# Nanobody variants against a bacterial thioredoxin domain-containing protein

The target is a bacterial thioredoxin domain-containing protein.

Target sequence: MNPVHTESNSMHLRNKFSLMLFYRDDNRESQAMRIVINEAVQQFELQKIISIEEVEFDRENELCLRYKIYGFPTLLVFVNQELVEKYYGQIQKNDIEKILHELIHN

Starting nanobody, numbered sequentially along the chain: QVQLVESGGGLVQAGGSLRLSCAASGSISSIFGMGWYRQAPGKERELVAAINWYDGSTYYADSVKGRFTISRDNAKNTVYLQMNSLKPEDTAVYYCAAALLGSSSEYWGQGTQVTVSS

A model of the two together, with the target as the first chain:
């Protein structure tokens, strides 16, 4: 048992909530969503319980097939490593805030 | 609300070809992408091919790559699946699906049977 990592490892090992954003660097809608998602997680002080993974869309055929991705941006929401929601295209700040609120209060 | 109507299924001998069509109607201005799925008896429904509605980029399952081609006609709100070099293992009900901008789920057609005899 490694006590130096006990609290941090417990939070990461549980990985209760995760967001995966499929994006492209040269796409304005993708950049806007990256910004809004990170700002909302910071605003609600959720950095320790919500993981954010950003996946560049272009070359990930296998991931696109696995998660049925039709383009970018696309946001995936996981609870306990299980996909629970998928949002196609840019969604607005207030929709992202509602998603986070429902995620942590369910 | 989006409605999807598939057509073009049928019985064909191995090595043959079929072309499936899927016409979308209703609130179609918000389509983000469309795809084809199939479900063989006793198996789970699987994604076969998908196309992004705006830039036309496409994705294929490994089992059909090189044999099947997805395409779109935005003026007709229709997606197509050209199926060449058909094999008996391609036998399934083929479903059209549409993903809408901002949605969390897909709309589905009723399915069309494709049967490939040996």
């Amino acid at each position: 048992m490694n006590p130096v990592h006990t609290e941090s490892n417990s939070m990461h090992l549980r990985n209760k909530f995760s967001l995966m954003l499929f994006y492209r660097d040269d796409n304005r809608e993708s950049q806007a969503m990256r910004i809004v998602i990170n700002e909302a997680v910071q605003q609600f002080e959720l950095q320790k319980i919500i993981s954010i993974e950003e996946v560049e869309f272009d070359r990930e055929n296998e991931l696109c097939l696995r998660y049925k991705i039709y383009g970018f941006p696309t946001l995936l929401v996981f609870v306990n490593q299980e996909l629970v929601e998928k949002y196609y295209g840019q969604i607005q700040k207030n929709d992202i805030e509602k998603i986070l609120h429902e995620l942590i209060h369910n | 609300q989006v409605q999807l109507v598939e057509s073009g299924g049928g019985l064909v001998q191995a090595g043959g070809s079929l072309r499936l069509s899927c016409a979308a109607s209703g609130s179609i201005s918000s389509i983000f992408g469309m795809g084809w799925y199939r479900q063989a008896p006793g198996k789970e429904r699987e994604l076969v091919a998908a196309i992004n509605w705006y830039d036309g980029s496409t994705y294929y399952a490994d089992s059909v790559k090189g044999r099947f081609t997805i395409s779109r006609d935005n003026a007709k709100n229709t997606v197509y699946l050209q199926m060449n070099s058909l094999k008996p293992e391609d036998t399934a009900v083929y479903y059209c699906a549409a993903a809408l901008l901002g949605s969390s789920s897909e709309y589905w057609g009723q399915g069309t049977q494709v049967t490939v005899s040996s």

All structures and binding effects here are computed, and confirming them would take experiments.

## Tyrosine 59 to tryptophan, leucine 101 to tryptophan

In the starting binder, Tyr59 of CDR2 rests against target Phe57 and Cys64, while Leu101 of CDR3 only grazes target Tyr88. Replacing both with tryptophan comes out ahead in the prediction. Trp59 makes only light contacts, but Trp101 lies against target Glu29, Pro73, Gly89 and Gln90. Its broad ring probably supplies the gain, though neither change is tested alone. This variant becomes the working design, the basis for further changes until another improves on it.

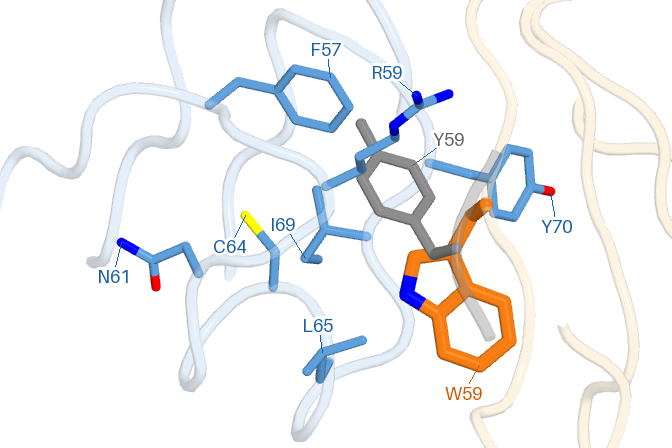
Tyrosine 59 to tryptophan near target Phe57, Cys64 and Tyr70, with the old side chain gray, the new one orange and target residues blue. Each close-up shows one of several predicted models, with close polar atoms joined by dashes; a bond that most other predictions lack is treated as absent in the text.

## Phenylalanine 32 to asparagine, alanine 99 to leucine

The binder's Phe32, in CDR1, contacts target Tyr70, Gly71, Phe72, Tyr88 and Gly89, and its Ala99, in CDR3, sits against that same tyrosine at 88. The variant is far inferior by the score and yields no reliable model of the complex. A small polar amide is probably a poor substitute in this aromatic patch, although leucine may also crowd it.

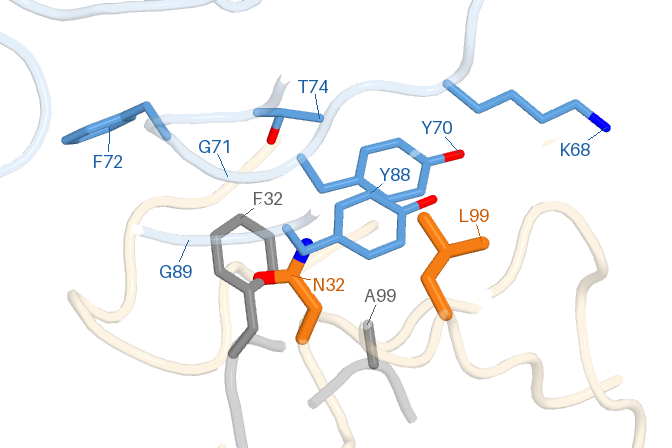
Phenylalanine 32 to asparagine and alanine 99 to leucine, near target Tyr70, Phe72 and Tyr88.

## Glycine 102 to asparagine

Gly102 in the binder's CDR3 forms a backbone-to-backbone hydrogen bond with target Tyr88. With asparagine here, computed binding goes down. The bond survives and the new side chain reaches target Ile91, so the contacts do not explain the loss. The loop may need glycine's conformational freedom.

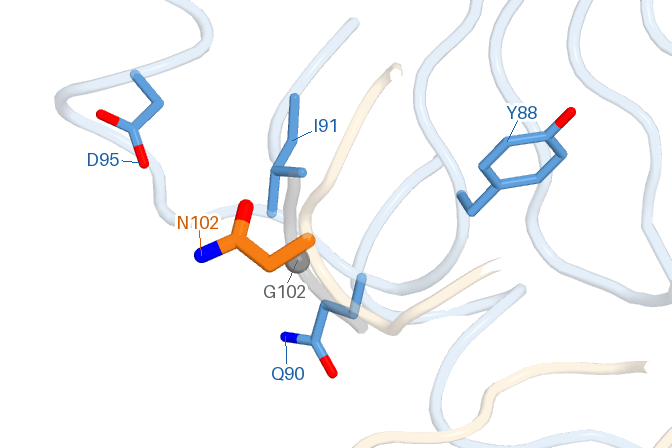
Glycine 102 to asparagine, near target Tyr88 and Ile91.

## Serine 104 to isoleucine

Ser104, also in CDR3, hydrogen-bonds to target Glu85 and lies against both it and Tyr87. The isoleucine variant is predicted to bind much more weakly. Only the Tyr87 contact remains, suggesting that the target's carboxylate needs a hydrogen-bond donor, which a hydrocarbon side chain cannot provide.

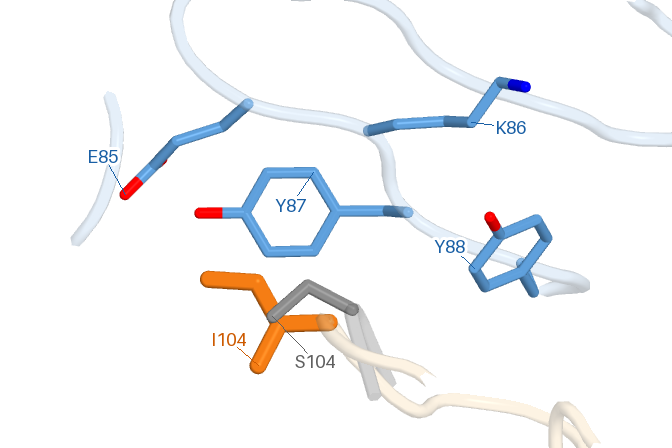
Serine 104 to isoleucine, near target Glu85 and Tyr87.

## Asparagine 52 to glutamate, glutamate 106 to threonine

The binder's Asn52, in CDR2, touches target Gly71, and its Glu106, in CDR3, leans on and hydrogen-bonds to target Tyr88. Changing both weakens the modelled interaction. Glu52 gains a salt bridge to target Arg24 and a hydrogen bond to the Phe72 backbone. However, the shorter Thr106 loses the Tyr88 bond, and binder Ser104 lets go of Glu85. These losses may outweigh the new charge pair.

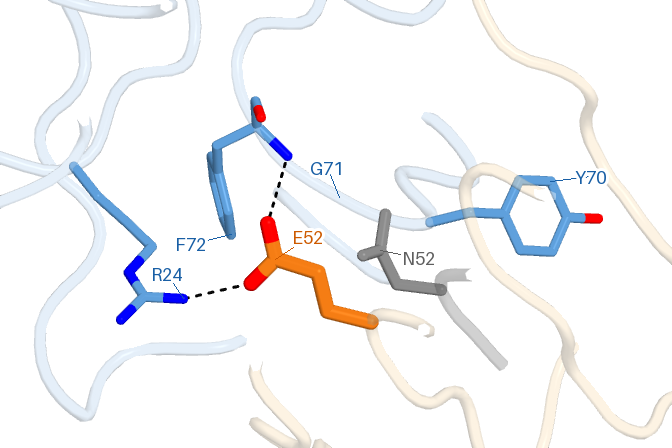
Asparagine 52 to glutamate, near target Arg24, Gly71 and Phe72.

## Leucine 100 to tyrosine, glycine 102 to arginine

In CDR3, Leu100 only brushes target Tyr88, whereas Gly102 bonds to its backbone. This variant falls far behind in the prediction. Tyr100 adds no firm contact, Arg102 loses the backbone bond, and binder Ser104 no longer fits closely against target Glu85 and Tyr87. As with asparagine, a side chain at 102 may strain the loop.

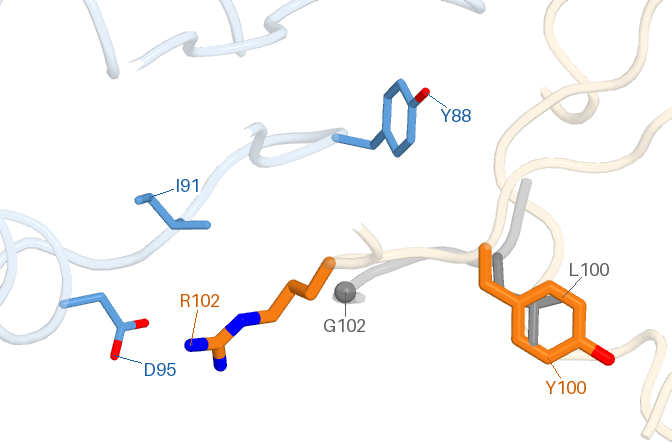
Leucine 100 to tyrosine and glycine 102 to arginine near target Tyr88, Ile91 and Asp95, with the old binder overlaid on the new pose.

## Leucine 100 to isoleucine, serine 103 to methionine

The binder's Leu100 is peripheral, while Ser103 gives CDR3 a second backbone hydrogen bond to target Tyr88. Computed binding drops with these replacements. Ile100 stays peripheral and Met103 keeps the bond, but binder Trp101 loses target Glu29 and Ser104 loosens against the target's strand. A shift of the loop could be responsible.

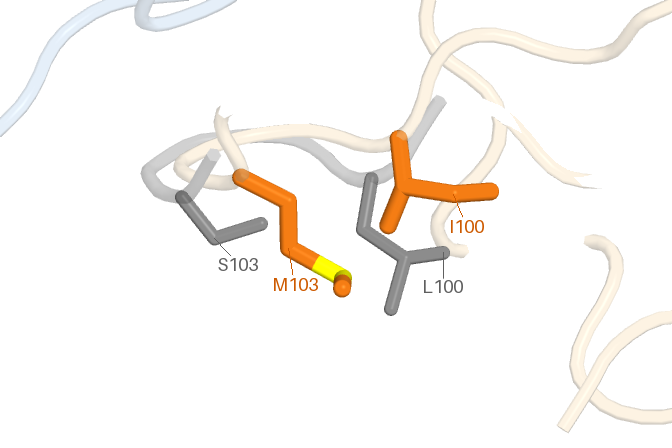
Leucine 100 to isoleucine and serine 103 to methionine, with no target residue near enough to draw.

## Phenylalanine 32 to asparagine, asparagine 52 to tryptophan

The binder's Phe32 spans the target's Tyr70–Phe72 loop and Tyr88, and its Asn52 adjoins Gly71 in that loop. The variant is predicted to bind far more weakly, and its placement on the target is uncertain. Loss of the phenyl ring is again a plausible cause, though the bulk of Trp52 could contribute.

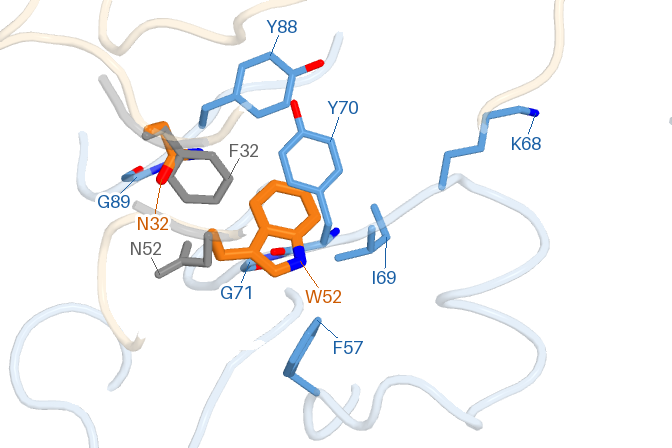
Phenylalanine 32 to asparagine and asparagine 52 to tryptophan near target Tyr70, Gly71 and Tyr88, with the variant overlaid on the earlier pose.

## Leucine 100 to phenylalanine, serine 103 to aspartate

Binder Leu100 skims target Tyr88, and Ser103 pairs with its backbone. After both changes, the modelled interaction is much weaker. Phe100 finds no new surface and Asp103 loses the backbone bond, although binder Glu106 gains a salt bridge to target Lys86. Disrupted backbone pairing is the likelier cause.

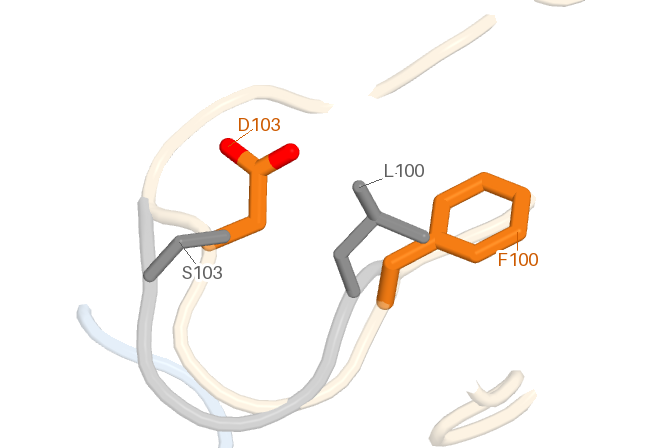
Leucine 100 to phenylalanine and serine 103 to aspartate, with no target residue within drawing range.

## Phenylalanine 32 to tyrosine, serine 103 to valine

The binder's Phe32 occupies the aromatic patch around target Phe72, and its Ser103 holds the Tyr88 backbone. The variant is greatly inferior by the score. Tyr32 keeps most of the ring contacts and hydrogen-bonds to the backbone of target Phe72 and Pro73. Val103 loses its backbone bond, and binder Trp101 parts from target Glu29 and Gln90. Branched valine may displace CDR3, but its effect is not isolated.

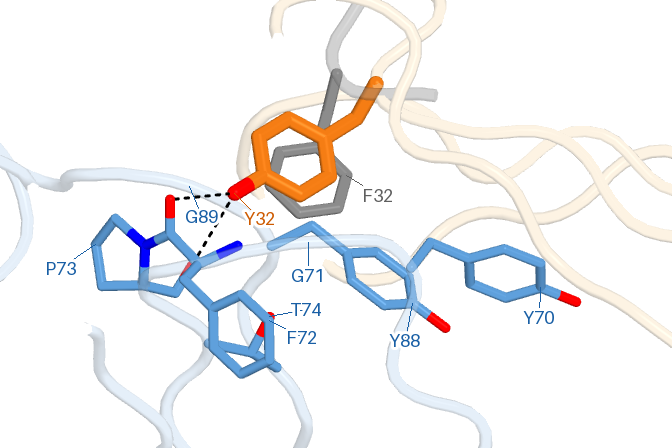
Phenylalanine 32 to tyrosine, near target Phe72, Pro73 and Tyr88.

## Tryptophan 101 to glycine, serine 103 to aspartate

Binder Trp101 covers target Glu29, Pro73, Gly89 and Gln90, while Ser103 bonds to the Tyr88 backbone. Computed binding goes down sharply. Gly101 has no side chain to cover that surface, and Asp103 makes no lasting contact, so CDR3 appears to lose two supports at once.

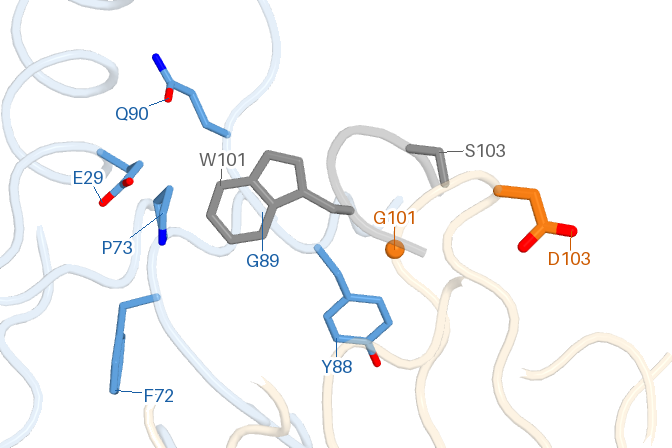
Tryptophan 101 to glycine and serine 103 to aspartate, near target Glu29, Pro73, Tyr88 and Gln90.

## Glycine 33 to asparagine, serine 104 to arginine

Gly33 in CDR1 lightly touches target Tyr70, and Ser104 in CDR3 hydrogen-bonds to target Glu85. The variant comes out about level in the prediction and is not carried forward. Asn33 bonds to the Tyr70 backbone, and Arg104 forms a salt bridge with Glu85, consistent with that site favoring a donor. Binder Phe32 and Ala50 lose contact with Tyr70, perhaps offsetting the gains.

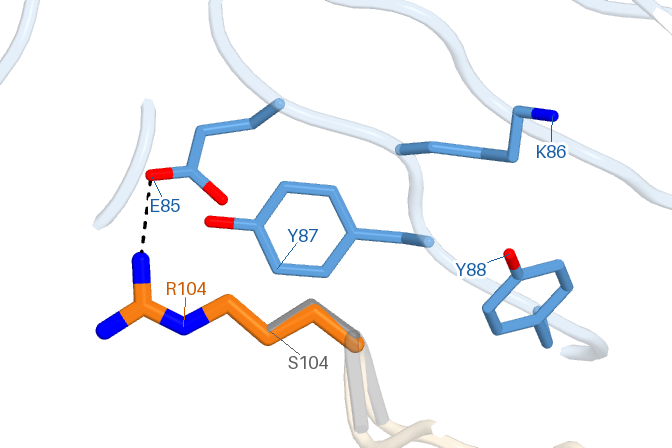
Serine 104 to arginine, near target Glu85 and Tyr87.

## Phenylalanine 32 to tyrosine, tryptophan 101 to serine

The binder's Phe32 and Trp101 both reach target Gly89, with the first also against Phe72 and the second against Pro73 and Gln90. The variant is predicted to bind more weakly. Tyr32 hydrogen-bonds to target Thr74 and the Gly71 backbone, but Ser101 makes only glancing contacts. The added bonds apparently cannot replace the surface that tryptophan buries.

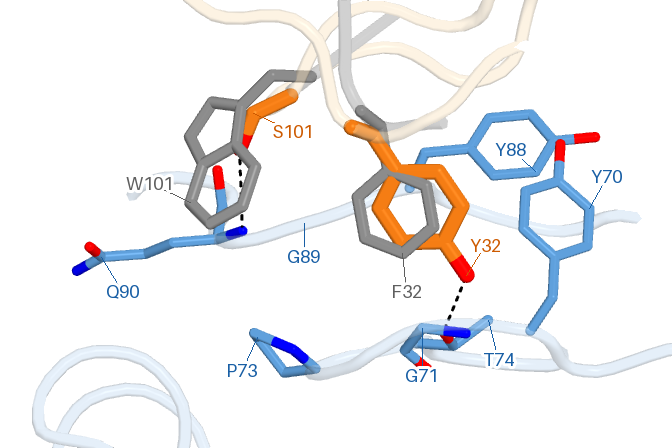
Phenylalanine 32 to tyrosine and tryptophan 101 to serine, near target Gly71, Thr74 and Gln90.

## Phenylalanine 32 to threonine, serine 104 to aspartate

Binder Phe32 nestles among the target's aromatic residues, and Ser104 hydrogen-bonds to target Glu85. This pair of changes comes out far behind, with no dependable predicted pose. Either could be responsible: threonine removes the ring, and aspartate would put a negative charge beside the target's glutamate.

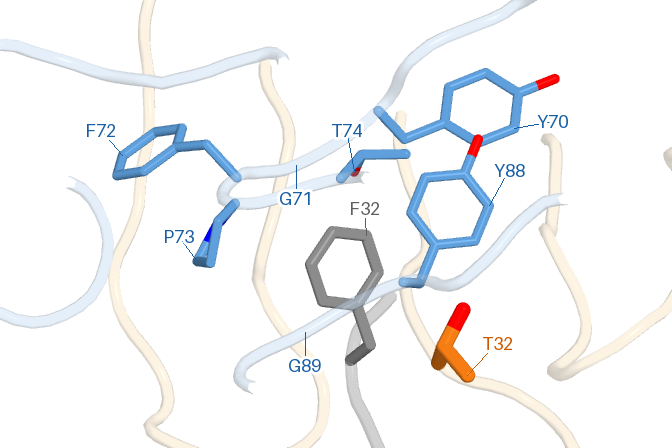
Phenylalanine 32 to threonine, near target Tyr70, Phe72 and Tyr88.

## Tryptophan 59 to tyrosine, serine 104 to glycine

Binder Trp59 lightly touches target Cys64, Leu65, Ile69 and Tyr70, while Ser104 engages Glu85 and Tyr87. The modelled interaction gets much weaker. The restored Tyr59 makes closer contacts, including hydrogen bonds to the backbone of target Cys64 and Ile69. Gly104 bonds to the target's Lys86 backbone but gives up Glu85, binder Ser103 loses Tyr88, and Trp101 loses Glu29 and Gln90. A rearranged CDR3 probably outweighs the CDR2 gains.

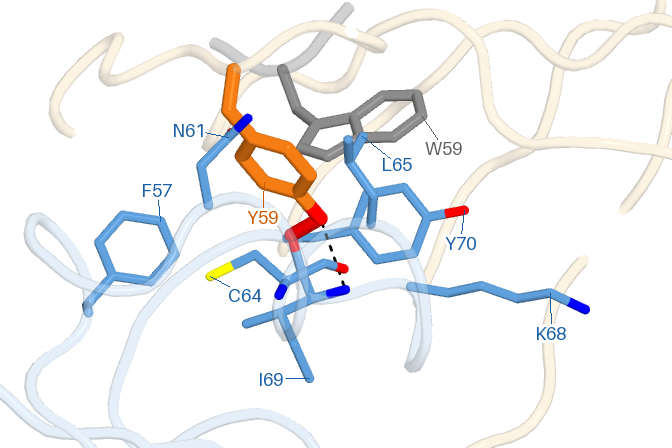
Tryptophan 59 to tyrosine, near target Phe57, Cys64 and Ile69.

## Methionine 34 to phenylalanine

Met34 in the binder's CDR1 has no persistent contact with the target. With phenylalanine, computed binding goes up, and this variant becomes the working design. Phe34 only grazes target Tyr70, which hardly explains the gain. It may instead support the binding loops from within.

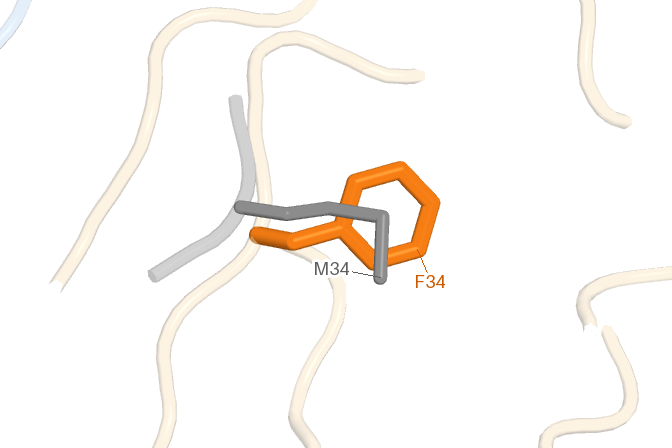
Methionine 34 to phenylalanine, with no target residue near enough to show.

## Asparagine 52 to leucine, serine 103 to aspartate

Binder Asn52 now lies against target Tyr70 and Gly71, and Ser103 still pairs with the Tyr88 backbone. The variant is predicted to bind far more weakly, and no trustworthy pose emerges. Aspartate at 103 again accompanies a large loss, though leucine also removes a polar group beside the target's loop.

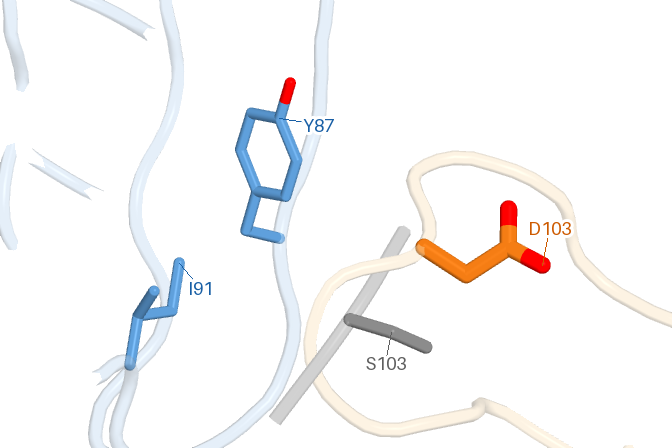
Serine 103 to aspartate, near target Tyr87 and Ile91.

## Alanine 50 to tryptophan, leucine 100 to glutamine

Ala50 in CDR2 contacts target Tyr70, while Leu100 in CDR3 only brushes target Tyr88. The variant is superior by the score and becomes the working design. Trp50 sets a large ring against Tyr70, which binder Leu47 now also touches as Phe32 releases it. Binder Asn52 and Tyr54 gain hydrogen bonds to the backbone of target Tyr70 and Phe72, respectively. Gln100 stays peripheral, so tryptophan is the likelier contributor, although the two are not tested separately.

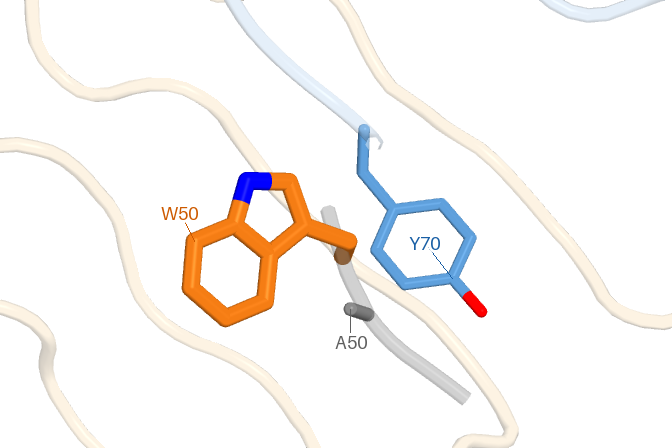
Alanine 50 to tryptophan, beside target Tyr70.

## The final design

The best design overall carries Phe34, Trp50, Trp59, Gln100 and Trp101. It is predicted to bind far more tightly than the starting nanobody, with a confidently modelled interface.

Final sequence: QVQLVESGGGLVQAGGSLRLSCAASGSISSIFGFGWYRQAPGKERELVAWINWYDGSTWYADSVKGRFTISRDNAKNTVYLQMNSLKPEDTAVYYCAAAQWGSSSEYWGQGTQVTVSS

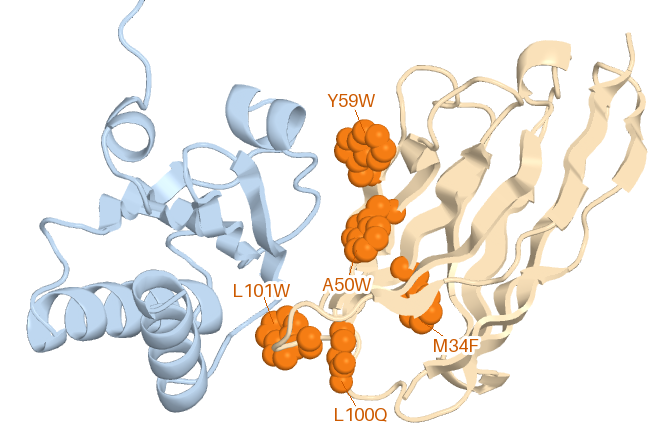
The final complex, with the target pale blue, the binder pale orange and side chains that differ from the start as orange spheres.

## What the target favors

The predictions favor aromatic side chains over the target's Tyr70–Pro73 loop and Tyr88–Gln90 segment. Binder Phe32 bridges the two, Trp101 covers Glu29, Gly89 and Gln90, and Trp50 and Trp59 meet Tyr70. Binder Asn52 and Tyr54 add hydrogen bonds to the loop's backbone, and phenylalanine is preferred to methionine at 34 despite little direct contact.

Along the target's Glu85–Tyr88 strand, the models favor binder Gly102 and Ser103 for backbone pairing, a donor at 104 for Glu85, and Glu106 for Tyr88. Serine suits 104, and arginine appears tolerated.

The changes to avoid, as predicted, are small residues at 32 or 101, a side chain at 102, replacement of Ser103, and a nonpolar or acidic residue at 104, though much of this evidence comes from paired changes. New hydrogen bonds or salt bridges elsewhere do not rescue variants that loosen CDR3 from this strand.